# Mutations in a minibinder against a Klenkia anti-anti-sigma factor

Target, an anti-anti-sigma factor from Klenkia: MSAALSSAPLRIVVADPVDGVVRVTVTGEVDTVSAGQLRAALTGVAADPAVRGLVVDLTGVPFVAVAGLHPLLEASAAAEAGRRTMRVLAGPAGGVQGLLERAGVLV

Starting binder: SSKYLKKISKAVKEEIEEDGSEVILYNKKNKELLSVYVNATIEEYEELGEEHKNIGKIIFKSKKGKEELAELDFLN

This is the structural model for those sequences.
């Protein structure tokens, strides 16, 4: 049997809003095939007029192919146009853990 | 519109394309849009900037996060 595997399955969880802020948690790899799932989830959140903020949690995503940047950038532009907040949490270097390490909180 | 990749060595370009890079995307006013770990070719980053005209530049950082490896600027 071939040992070659393409990517980990993408999983997206859209949490219920808390104070108008929706957390979208993504795990697995975002690639050309799975980028559509990400776009659909972000578009769905953006379509809800009660949503005033979005947190896209990519800390469970080892990397993002360029195909996944398109929906993130589209969502960012839509949030700016609608005067909503948007944050992207990514990887150890770019996420909360990386921020805490740079601030000297984590050893 | 035009684009400009700051001078980089062939080895750095290969590192970005083969090993991936933390990339920080800034708008034309130098405000951070997003920061993620990405594995893509330089051509794909260039195409991204062609499609999303609000991108002003892309900074490529080492995996350790301490050093800028390269910068791709989107002029005009």
């Amino acid at each position: 049997m071939s040992a070659a595997l393409s990517s980990a399955p993408l999983r997206i969880v859209v949490a219920d809003p808390v104070d108008g802020v929706v957390r979208v948690t993504v795990t697995g790899e975002v690639d050309t095939v799975s980028a559509g799932q990400l776009r659909a989830a972000l578009t769905g959140v953006a379509a809800d007029p009660a949503v005033r903020g979005l947190v896209v949690d990519l800390t469970g995503v080892p990397f993002v192919a360029v195909a996944g940047l398109h929906p993130l950038l589209e969502a960012s532009a839509a949030a700016e146009a609608g005067r909503r907040t948007m944050r992207v949490l990514a990887g150890p270097a770019g996420g909360v853990q990386g921020l805490l390490e740079r601030a000297g909180v984590l050893v | 519109s035009s684009k400009y990749l700051k001078k980089i060595s062939k080895a750095v370009k290969e590192e970005i394309e083969e090993d991936g890079s933390e990339v920080i995307l800034y708008n034309k006013k130098n405000k951070e849009l997003l920061s993620v770990y990405v594995n893509a070719t330089i051509e794909e980053y260039e195409e991204l900037g062609e499609e999303h005209k609000n991108i002003g530049k892309i900074i490529f950082k080492s995996k350790k996060g301490k050093e800028e490896l390269a910068e791709l600027d989107f002029l005009n």

All structures and binding outcomes here come from computational prediction, not measurement.

## E22N, Y37K and E44R

With E22N, Y37K and E44R, the binder was predicted to bind far less avidly than the starting design. Its strand residue Tyr37 had packed on target Phe63 and formed a backbone hydrogen bond with Val64. Binder Glu44 had rested on target Val66, while Glu22 only grazed Ala93. Losing the aromatic ring may have mattered, but the variant had no reliable pose and the effects could not be separated.

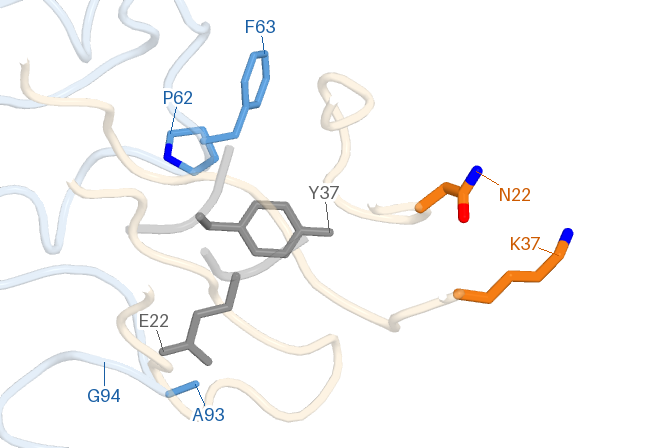
Y37K and E22N overlaid on the earlier pose near target Phe63 and Ala93, with old side chains gray, new ones orange and target residues blue. In every panel, a dashed line is a polar contact in that particular model; the discussion ignores those that don't recur across predictions.

## N39Y and H52Q

The N39Y/H52Q variant looked like a much worse binder in the prediction. Binder Asn39 had brushed target residues Phe63 to Val66, and binder His52 had hydrogen-bonded to His70 while packing on it and Leu73. No dependable complex emerged. Glutamine can form hydrogen bonds but lacks histidine's flat ring, a possible cost.

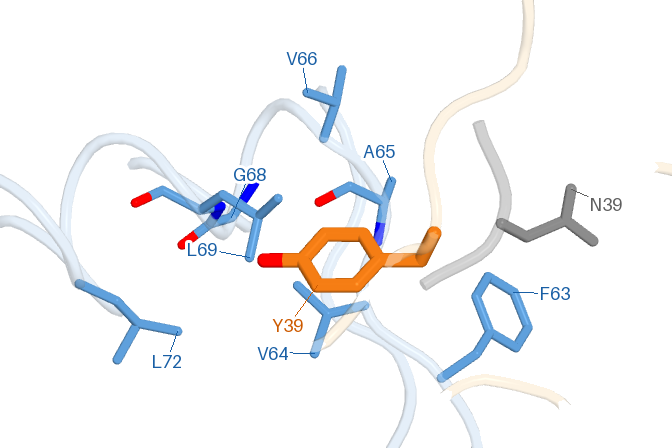
N39Y overlaid on the earlier pose beside target Phe63, Val64, Ala65 and Val66.

## G49A and H52Y

In the model, G49A with H52Y appeared to compromise binding severely. Binder Gly49 had made no steady contact, and the variant could not be placed with confidence. Tyrosine may have fitted histidine's site at target His70 poorly, although an effect of alanine on the binder's helix was not excluded.

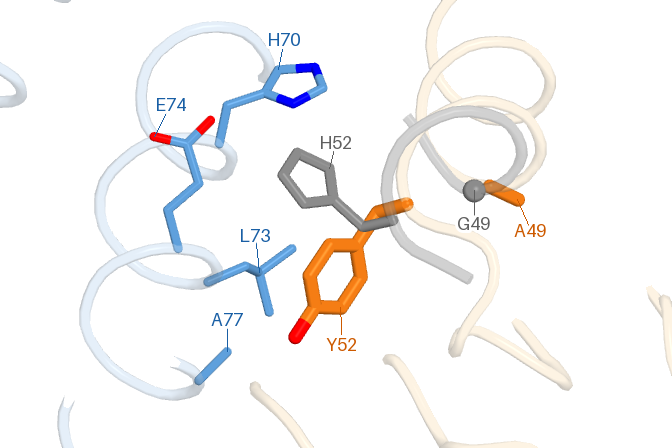
H52Y and G49A near target His70 and Leu73.

## V38P

V38P was computed to be strongly destabilizing for binding. Binder Val38 had packed on target Leu69, whereas the proline variant had no settled pose. Proline lacks an amide hydrogen and restricts the backbone, so it probably distorted the strand beside Tyr37.

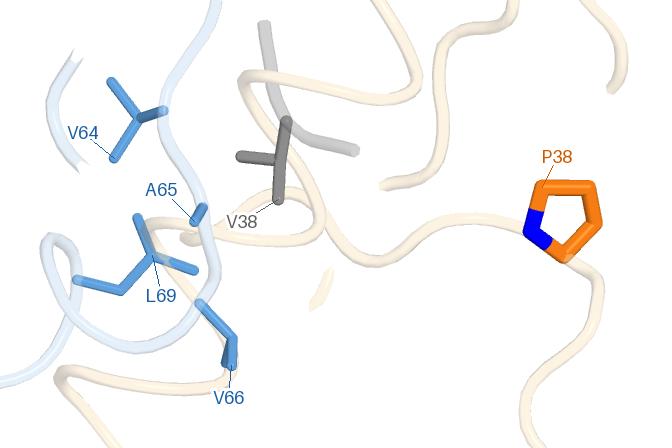
V38P overlaid on the earlier pose near target Val64 and Leu69.

## N39L, E51Y and I55L

N39L, E51Y and I55L together amounted to a large predicted loss. Besides replacing Asn39, they changed binder Glu51, near target Glu74, and binder Ile55, which had packed on Leu73. The resulting pose was too uncertain to show which mutation was responsible.

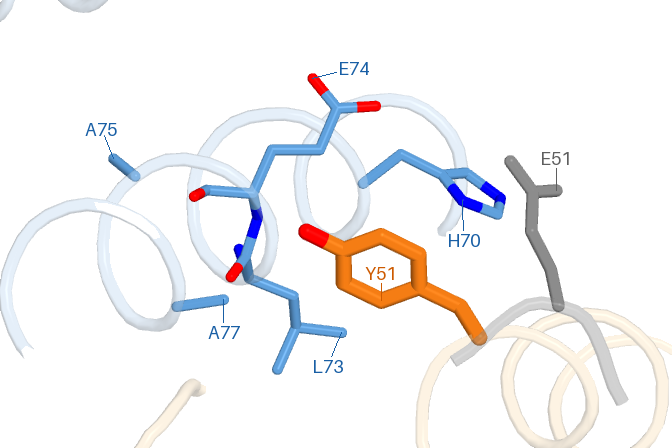
E51Y overlaid on the earlier pose near target His70 and Glu74.

## E51S

With E51S, the binder was expected to bind about as before. Serine removed a negative charge near target Glu74 and lightly touched His70, suggesting that the repulsion had cost little. The starting design was retained.

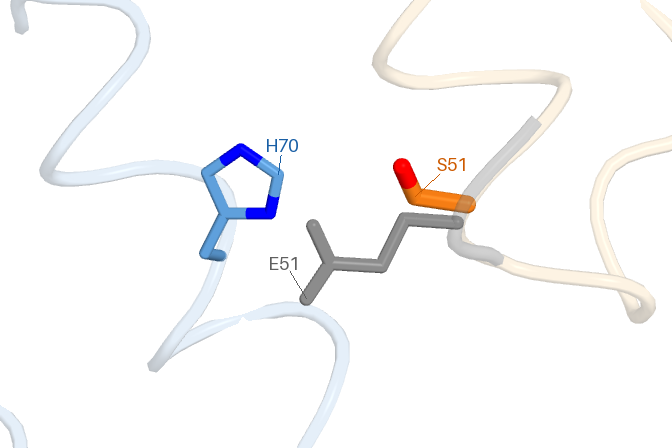
E51S beside target His70.

## E22V

The E22V variant was modelled as a much poorer binder and lacked a reliable pose. Binder Glu22, in the first strand, had only skimmed target Ala93, so the contacts did not explain the loss.

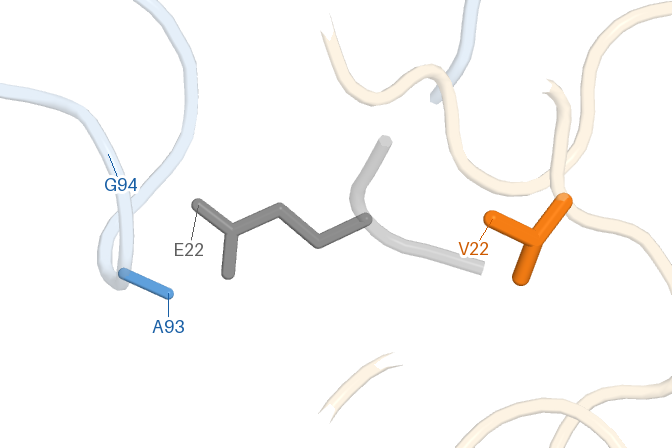
E22V overlaid on the earlier pose near target Ala93 and Gly94.

## L5R, V38A and K63P

L5R, V38A and K63P appeared to boost predicted binding, and this variant became the best design so far. Binder Ala38 gave up valine's packing on target Leu69 and lightly touched Phe63 and Val64. In the binder's loops, Pro63 newly grazed target Val96, while position 5 still made no steady contact. Unlike proline, alanine at 38 could preserve ordinary strand geometry, but no single mutation could be credited.

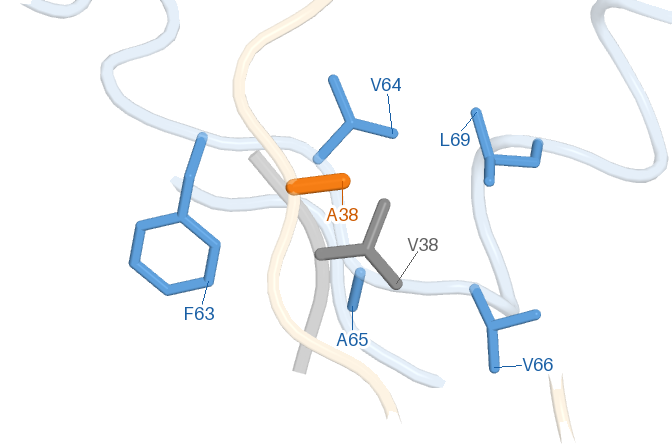
V38A near target Phe63, Val64 and Leu69.

## N39R

N39R was predicted to stabilize binding and was carried forward. Where asparagine had made only glancing contacts, binder Arg39 packed on target Phe63 and formed a backbone hydrogen bond with Val64. Arginine's long side chain can lie against an aromatic ring, which may have helped align the two backbones. Elsewhere, binder Tyr45 gained packing on target Leu69, and binder Val36 lost its packing on Val64.

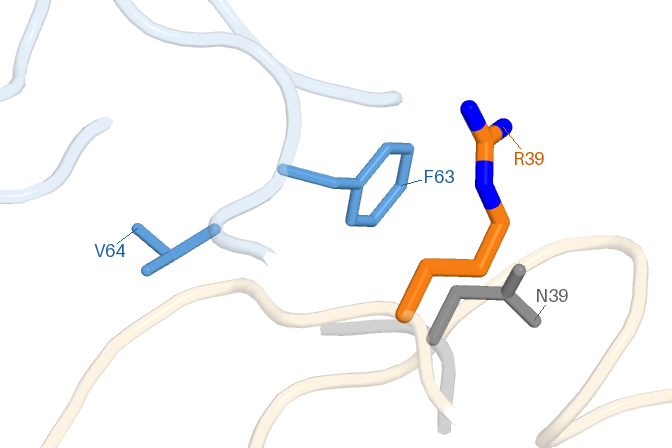
N39R beside target Phe63 and Val64.

## E44Y

E44Y was a large computed loss relative to the best design so far. Glu44, in the binder's second helix, had packed on target Val66, and the variant yielded no trustworthy pose. Arginine here had also been part of an unfavorable variant, so this site may not accommodate larger side chains.

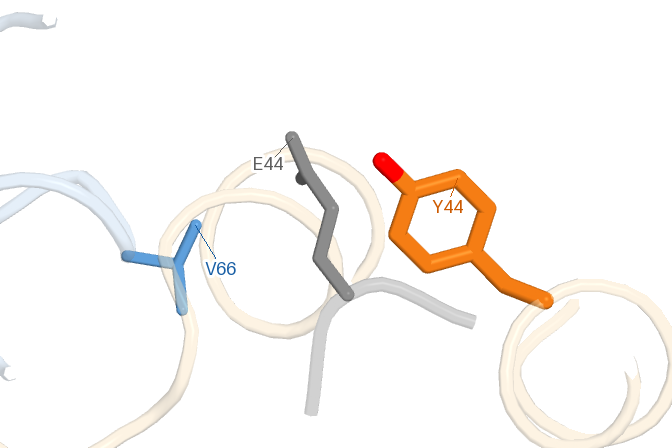
E44Y overlaid on the earlier pose beside target Val66.

## L34E

With L34E, the modelled binder held the target far less avidly. Its strand residue Leu34 had packed on target Leu72, Leu73 and Val88, and glutamate kept all but Leu73. The likely cost was that lost packing, together with a carboxylate placed against a hydrophobic patch.

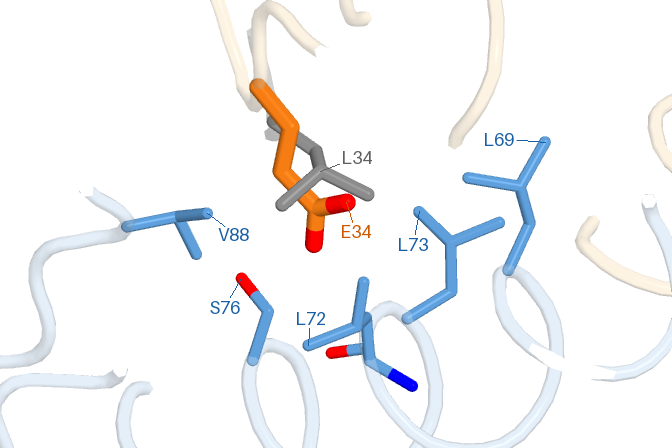
L34E near target Leu72, Leu73 and Val88.

## L33I and N54E

The L33I/N54E variant looked like a better binder in the prediction and became the best design so far. Binder Ile33 kept leucine's light contact with target Ser76 and also reached Leu73. Binder Glu54 brushed Leu73 too, where asparagine had made no steady contact, while binder Tyr45 lost its packing on Leu69. Fuller coverage of Leu73 may have helped, but the new contacts were slight and neither mutation was tested alone.

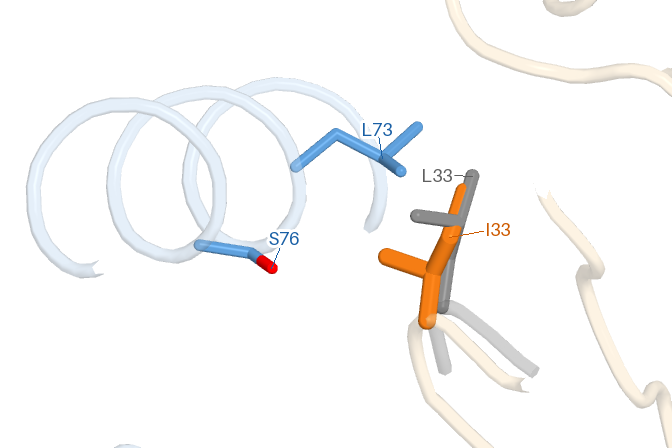
L33I beside target Leu73 and Ser76.

## D19E, L25I and E51A

D19E, L25I and E51A together appeared to weaken predicted binding. Binder Glu19 lost aspartate's faint contact with target Phe63. Binder Ile25 still packed on Leu73, Ala51 still grazed His70, and Leu34 gained packing on Val88. These small shifts offered no clear cause.

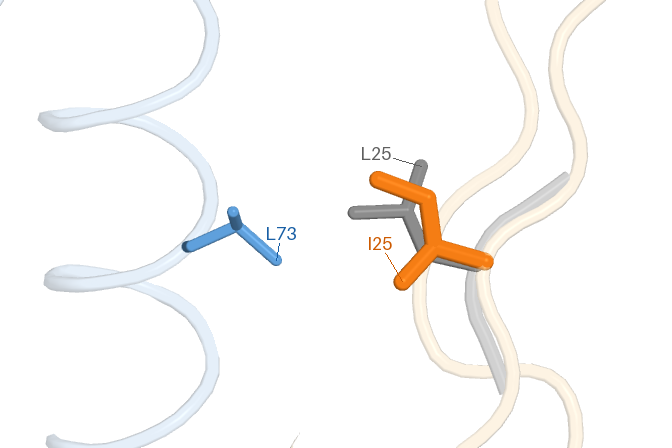
L25I beside target Leu73, with the old binder laid onto the new pose.

## L25I

L25I alone was computed to destabilize binding, so it could have accounted for the preceding loss. The binder's strand residue still packed on target Leu73. Binder Leu34 and Tyr45 gained packing on Val88 and Leu69, respectively, but Tyr37 lost its packing on target Ala90. Isoleucine branches closer to the backbone than leucine and may have subtly shifted how the binder sat.

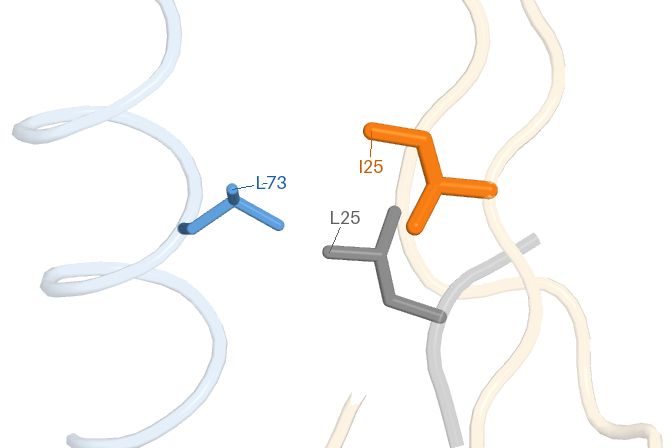
L25I beside target Leu73.

## L25I and K53P

L25I with K53P made little predicted difference, and the best design so far was retained. Binder Ile25 again packed on target Leu73, and the gains at Val88 and Leu69 recurred. This time Tyr37 kept its Ala90 contact, and binder Glu51 packed on His70. Neither lysine nor proline at 53 contacted the target steadily, so proline may have offset L25I indirectly, by stiffening the loop after binder His52.

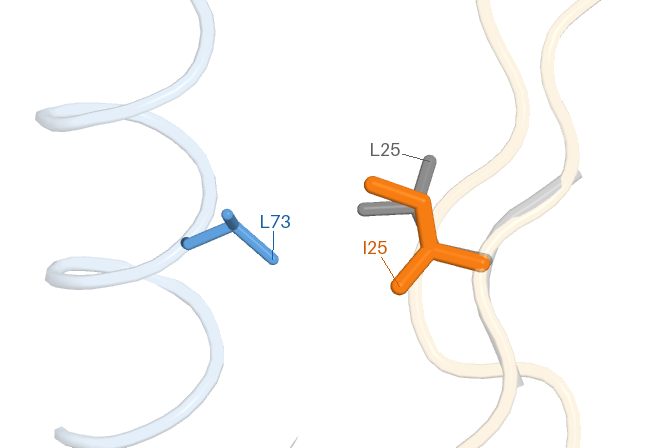
L25I beside target Leu73 in the variant also carrying K53P.

## D19I, Y45N and E51H

D19I, Y45N and E51H were a large predicted loss and left no credible pose. Binder Tyr45 had packed on target Val66, whereas Asp19 and Glu51 had only brushed Phe63 and His70, respectively. Replacing tyrosine with small, polar asparagine was a plausible cause, though it was not isolated.

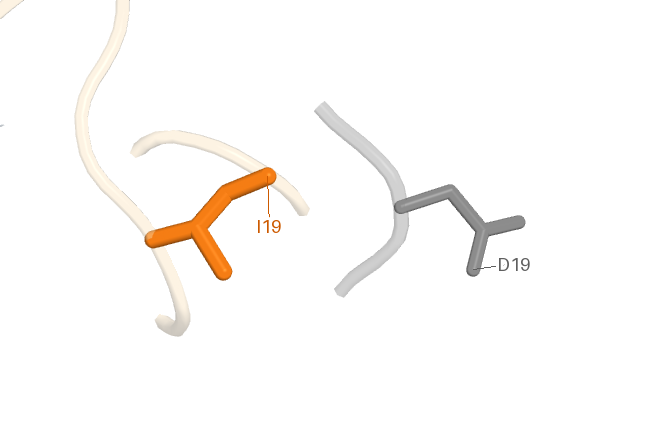
D19I overlaid on the earlier pose, with no target residue close enough to be drawn.

## Overall best design

The best design carried L5R, L33I, V38A, N39R, N54E and K63P. It had a confidently modelled interface and was predicted to bind far better than the starting design.

Final binder: SSKYRKKISKAVKEEIEEDGSEVILYNKKNKEILSVYARATIEEYEELGEEHKEIGKIIFKSPKGKEELAELDFLN

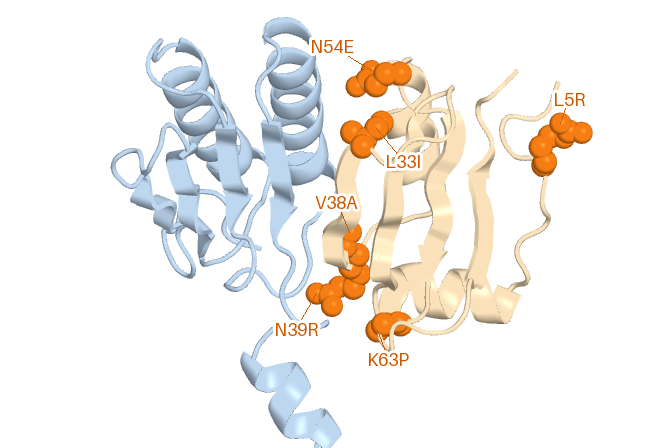
The final complex, with the target pale blue, the binder pale orange and the mutated side chains as orange spheres.

## What the predictions favor

At the target's Phe63–Val64 loop, the predictions favored backbone hydrogen bonds to Val64 from binder Tyr37 and Arg39, with an aromatic ring and a long side chain against Phe63. Tyr37 also covered target Ala90 to Ala93.

Along the target helix, they favored mostly hydrophobic packing. Binder Leu25, Leu34, Leu48 and Ile55 gathered around Leu73, with Leu34 also on Leu72 and Leu48 reaching Val66, Leu69 and His70. Binder Ala40, Glu44 and Tyr45 covered target Val66, while His52 supplied a ring and a hydrogen bond at His70.

Single mutations argued against valine at binder position 22, negative charge at 34, proline at 38, tyrosine at 44 and, unless accompanied by K53P, isoleucine at 25. Replacements of Tyr37, Tyr45 and His52 fared poorly only in combinations, so the case for keeping those rings was less direct.